# Shaping a nanobody against a polyketide cyclase

The target, a polyketide cyclase from Actinomycetes (possibly one domain of it): MTVRRPFAVVARLLADPSRYSEWAIDYFTSPVAKVDVSTYRVSTPPGDRRFRVDADVDRGTFDLYLAPLDGPFSYPIPIRVLHNGEGADVIFTVTREPELSDEDWRLSLLSLENELNALKRLLES

The starting nanobody: DVQLVESGGGLVQPGGSLRLSCAASGRTISDLAMGWFRQAPGKEREFVVAIFWDGSIFDAVSLEGRFTISRDNAKNTVYLQINSLRPEDTAVYYCASHDGRRILEIRKPEFLDYWGQGTLVTVSS

The target site has a helical face, running from charged E103, D104 and R106 past L107, L110, S111 and N114 to R121, and loops carrying I25, D26, Y27, T29 and P45. The binder's CDR2 meets the helical face, while its CDR3 spans both regions.

Numbering is sequential along each chain, with no antibody scheme. From here on, residues are the binder's unless marked as the target's. All structures and binding effects are computed predictions, not measurements.

## CDR3 across the site

What follows from S to T at position 56, G to A at 100, L to Y at 104 and R to W at 107? Predicted binding is much weaker, with no reliable pose. L104 starts against target D26, Y27, L107 and S111, and R107 forms salt bridges with target E103 and D104. Added bulk and lost charge are both plausible causes.

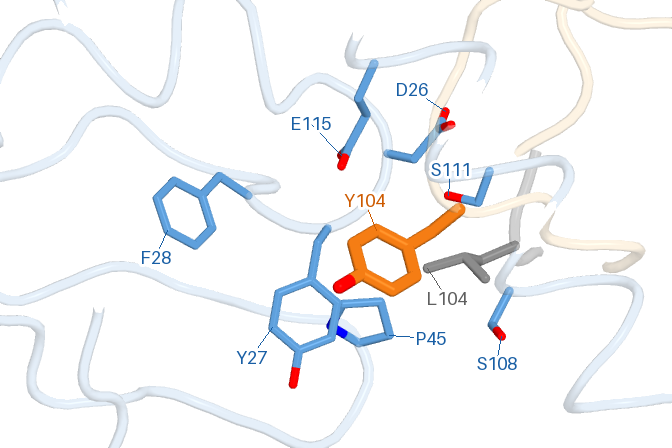
L to Y at position 104, overlaid on the earlier pose near target D26, Y27 and S111, with the old side chain gray, the new orange and the target blue. These views use one predicted model apiece and draw its polar contacts as dashes; the text follows the consensus of the predictions, so the two can differ.

What about D to K at position 99 and E to Q at 105? Predicted binding is stronger, and this becomes the working design. Position 99 makes no lasting contact either way, and Q105 rests on target P45 as glutamate does. Removing two negative charges may suit a site with several acids. Elsewhere, D59 gains a salt bridge to target R106 and R101 a backbone hydrogen bond to target N114, while F52 and W53 lose hydrophobic packing.

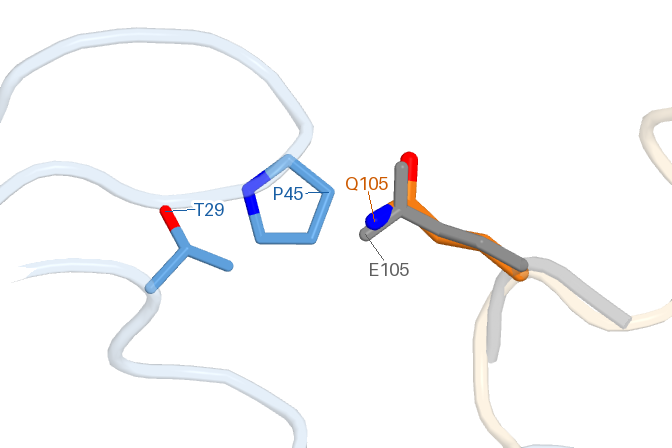
E to Q at position 105, beside target T29 and P45.

How do R to W at position 101 and L to N at 104 fare? The variant is far less likely to bind, by the model, and its placement is uncertain. Polar asparagine may poorly replace leucine against target D26 and S111, and tryptophan may disturb the backbone bond to target N114.

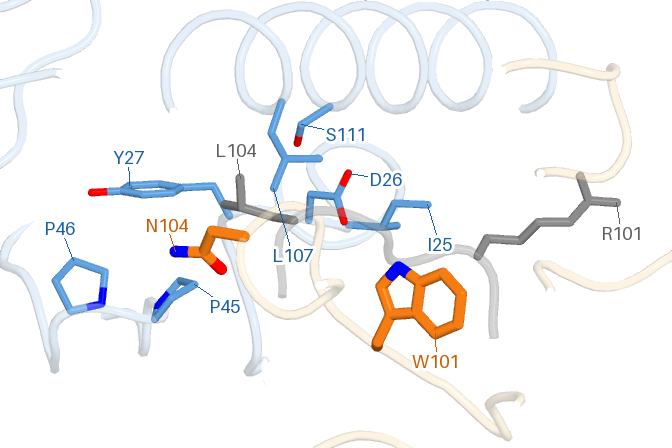
R to W at position 101 and L to N at 104, overlaid on the earlier pose near target I25, D26 and S111.

## The helical face

What happens with F to Q at position 58 and I to A at 103? Predicted binding is far weaker, and no dependable pose emerges. In the working design, F58 covers target E103, R106, L107 and L110, while I103 lies against target L110, S111 and N114. Both edits remove hydrophobic surface that probably helps bury this face.

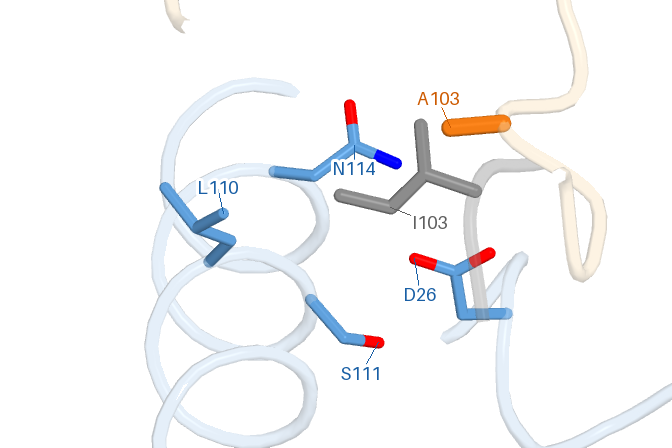
I to A at position 103, overlaid on the earlier pose near target L110, S111 and N114.

And F to Y at position 58, R to G at 102, Q to R at 105 and K to N at 108? By the model, binding is much less likely, with no trustworthy pose. Tyrosine's hydroxyl may fit badly where F58 meets the target leucines, but the four edits cannot be separated.

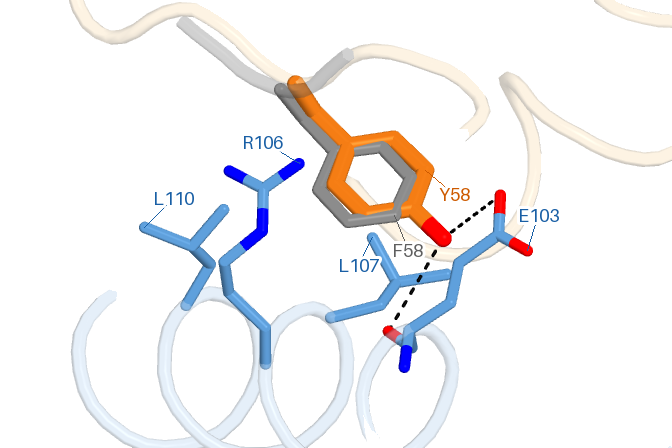
F to Y at position 58, with target E103, R106, L107 and L110.

## The target loops and their neighbors

What comes of R to P at position 102 and R to Y at 107? Predicted binding is much weaker, and the pose is unresolved. Proline may distort the loop where R102 hydrogen-bonds to the backbone of target I25. Neutral tyrosine cannot replace the salt bridges to target E103 and D104.

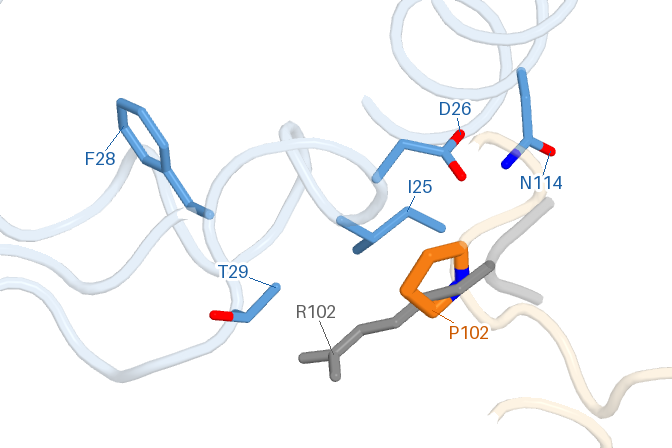
R to P at position 102, near target I25, D26 and T29.

How does the design respond to W to H at position 53, R to F at 102, L to N at 104 and I to M at 106? It is far less likely to bind, by the model. F102 gains packing against target I25, D26 and T29. However, N104 loses target D26, M106 loses target L107, and the D59 salt bridge disappears. These losses may outweigh the new aromatic contact.

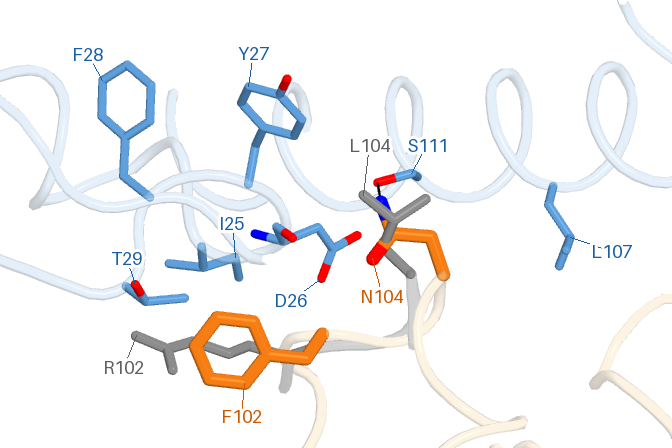
R to F at position 102 and L to N at 104, near target I25, D26, T29 and S111.

What about L to V at position 104 and R to I at 107? Predicted binding is far weaker, with no convincing placement. Valine is hydrophobic but may be too short to reach target D26 and S111, and isoleucine offers no charge to target E103 and D104.

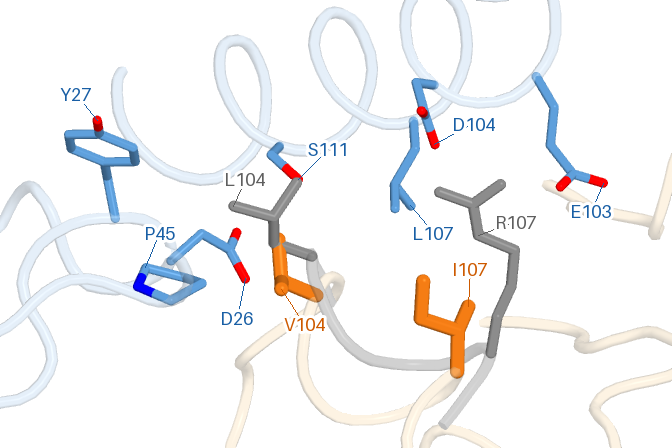
L to V at position 104 and R to I at 107, with target D26, E103, D104 and S111.

Where do R to V at position 101 and R to Y at 102 lead? To much weaker predicted binding. V101 keeps the backbone bond to target N114, meets target I25 and removes a like charge near target R121. Y102 trades the hydrogen bond to target I25 for packing on target D26. These contacts do not readily explain so large a drop.

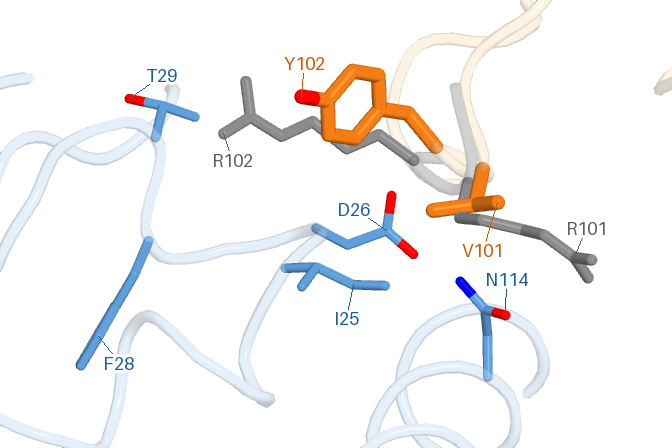
R to V at position 101 and R to Y at 102, near target I25, D26 and N114.

What is the effect of W to R at position 53, R to K at 101, R to G at 102 and Q to Y at 105? The model makes binding far less likely. Y105 spreads over target Y27, P45 and P46, but positions 101, 102 and 104 lose their hydrogen bonds to target N114, I25 and D26, respectively. The extra packing apparently cannot compensate.

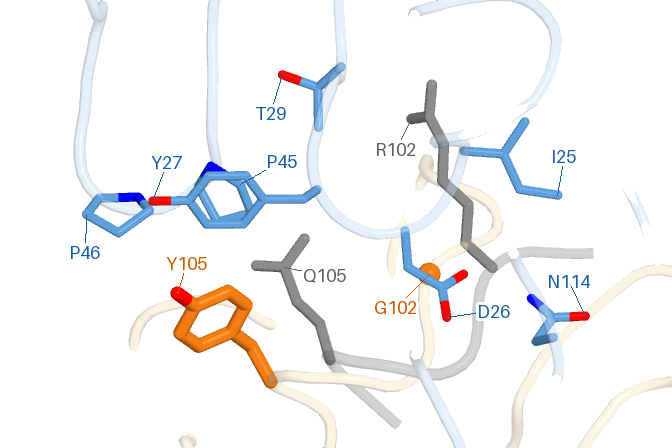
R to G at position 102 and Q to Y at 105, with target I25, Y27, P45 and P46.

## Between the loops and the helical face

How do F to L at position 58, R to Y at 101, I to V at 103 and L to G at 104 fare? Predicted binding is much weaker, and no pose is dependable. Three packing side chains shrink together, which may leave gaps over target D26, L110 and S111.

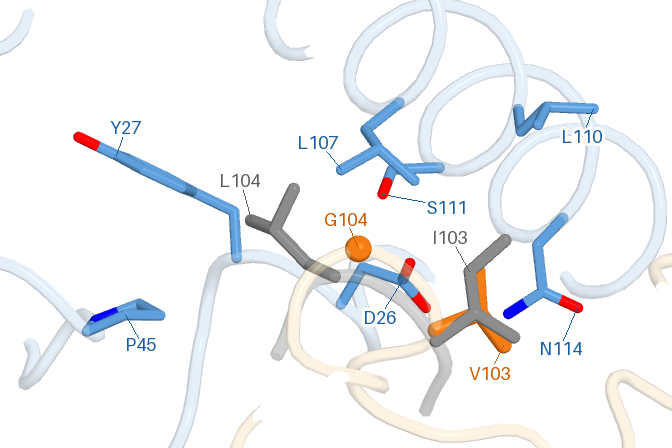
I to V at position 103 and L to G at 104, near target D26, L110 and S111.

And D to N at position 59, R to N at 102, I to L at 103 and L to Y at 104? This variant is much less likely to bind, by the model. N59 loses the salt bridge to target R106, L103 leaves target L110 and S111, and Y104 exchanges target D26 for target P45, L107 and S108. Side-chain shape may matter here as well as hydrophobicity.

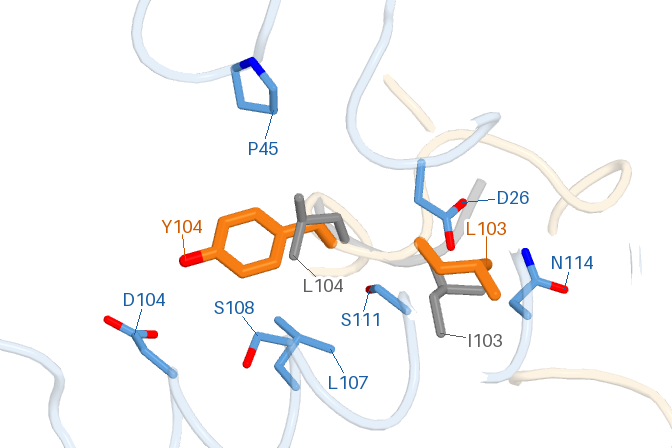
I to L at position 103 and L to Y at 104, with target D26, P45, L107 and S111.

## Around target E103 and L107

What happens with I to Y at position 57, F to W at 58, R to L at 102 and R to K at 107? Predicted binding is far weaker, with the pose uncertain. I57 only grazes target L110, which F58 already covers, so two larger side chains may crowd the helical face.

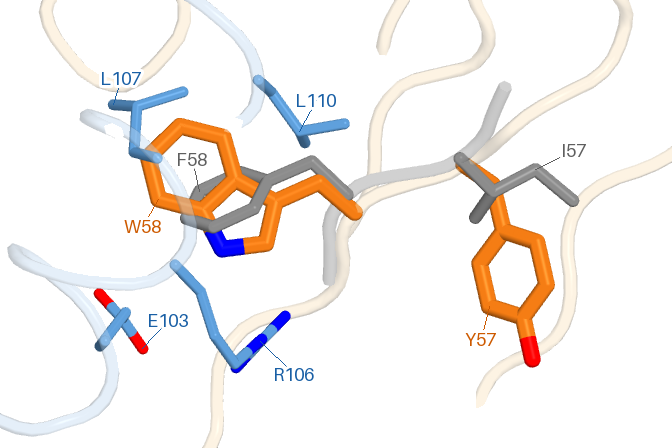
I to Y at position 57 and F to W at 58, overlaid on the earlier pose near target R106, L107 and L110.

What about L to Y at position 32, F to Y at 58, R to K at 101 and Q to R at 105? By the model, binding is far less likely, and no reliable pose appears. L32 has no stable contact to lose, so the cause may lie where the other three meet the target's helical face and P45.

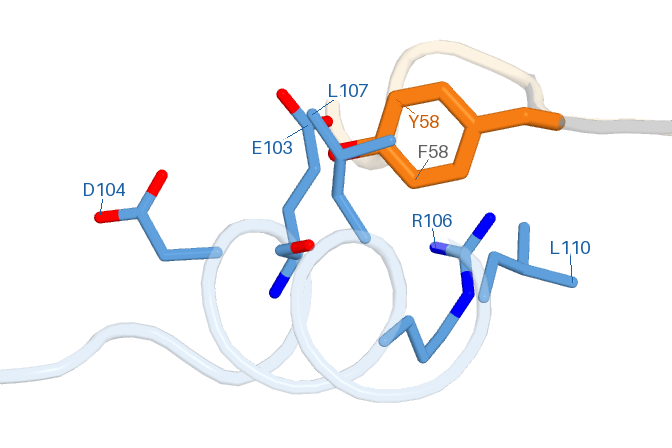
F to Y at position 58, overlaid on the earlier pose near target E103, R106, L107 and L110.

What follows from A to T at position 33, R to G at 102, R to K at 107 and E to G at 110? Predicted binding is stronger, and all four edits enter the working design. K107 keeps both salt bridges to target E103 and D104, though it no longer rests on target L107. G102 gives up the hydrogen bond to target I25, while W53 gains one to target N114 and packs against target R121. Positions 33 and 110 make no lasting contact before or after. Removing another acid may help, but no single edit can be credited.

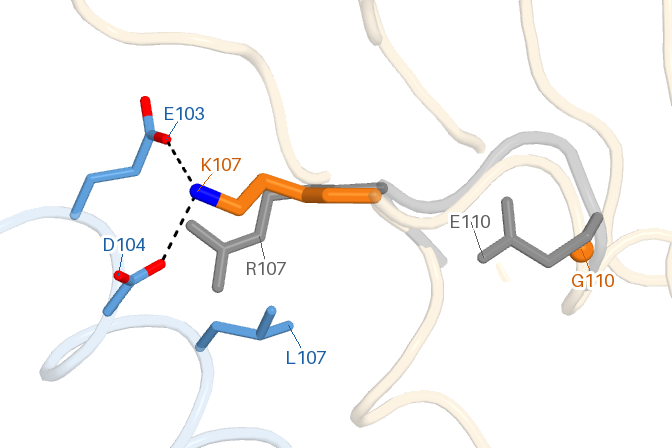
R to K at position 107 and E to G at 110, with target E103, D104 and L107.

## The whole interface

The best design has far stronger predicted binding than the start and carries T33, K99, G102, Q105, K107 and G110: DVQLVESGGGLVQPGGSLRLSCAASGRTISDLTMGWFRQAPGKEREFVVAIFWDGSIFDAVSLEGRFTISRDNAKNTVYLQINSLRPEDTAVYYCASHKGRGILQIKKPGFLDYWGQGTLVTVSS

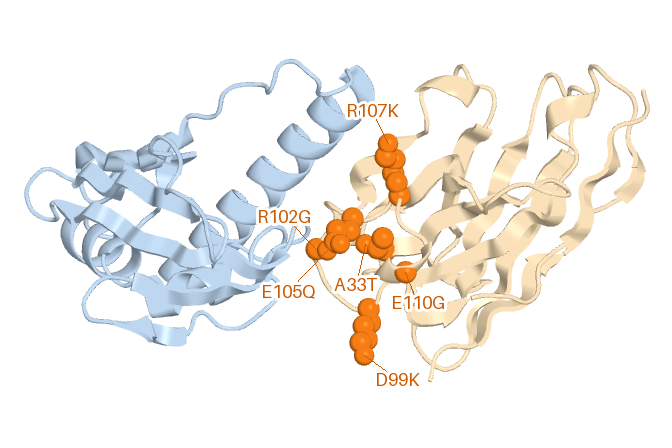
The final complex, with the target pale blue, the binder pale orange and side chains that differ from the start as orange spheres.

Because every trial combines edits, the preferences of single positions are inferences. The predictions favor a closely fitted hydrophobic center: phenylalanine at 58 over target L107 and L110, isoleucine at 103 against target L110, S111 and N114, and leucine at 104 against target D26 and S111. Every variant that alters one of these, even conservatively, has much weaker predicted binding.

Around that center, they favor complementary charges, with lysine or arginine at 107 facing target E103 and D104, and aspartate at 59 facing target R106. W53 and the backbone bond at R101 engage target N114. Position 102 can do without a side chain in a suitable context, and both improvements remove acids from CDR3.

The predictions argue against resizing the central hydrophobic residues or making them polar, neutralizing position 107, and adding aromatic packing on the target loops at the cost of existing hydrogen bonds.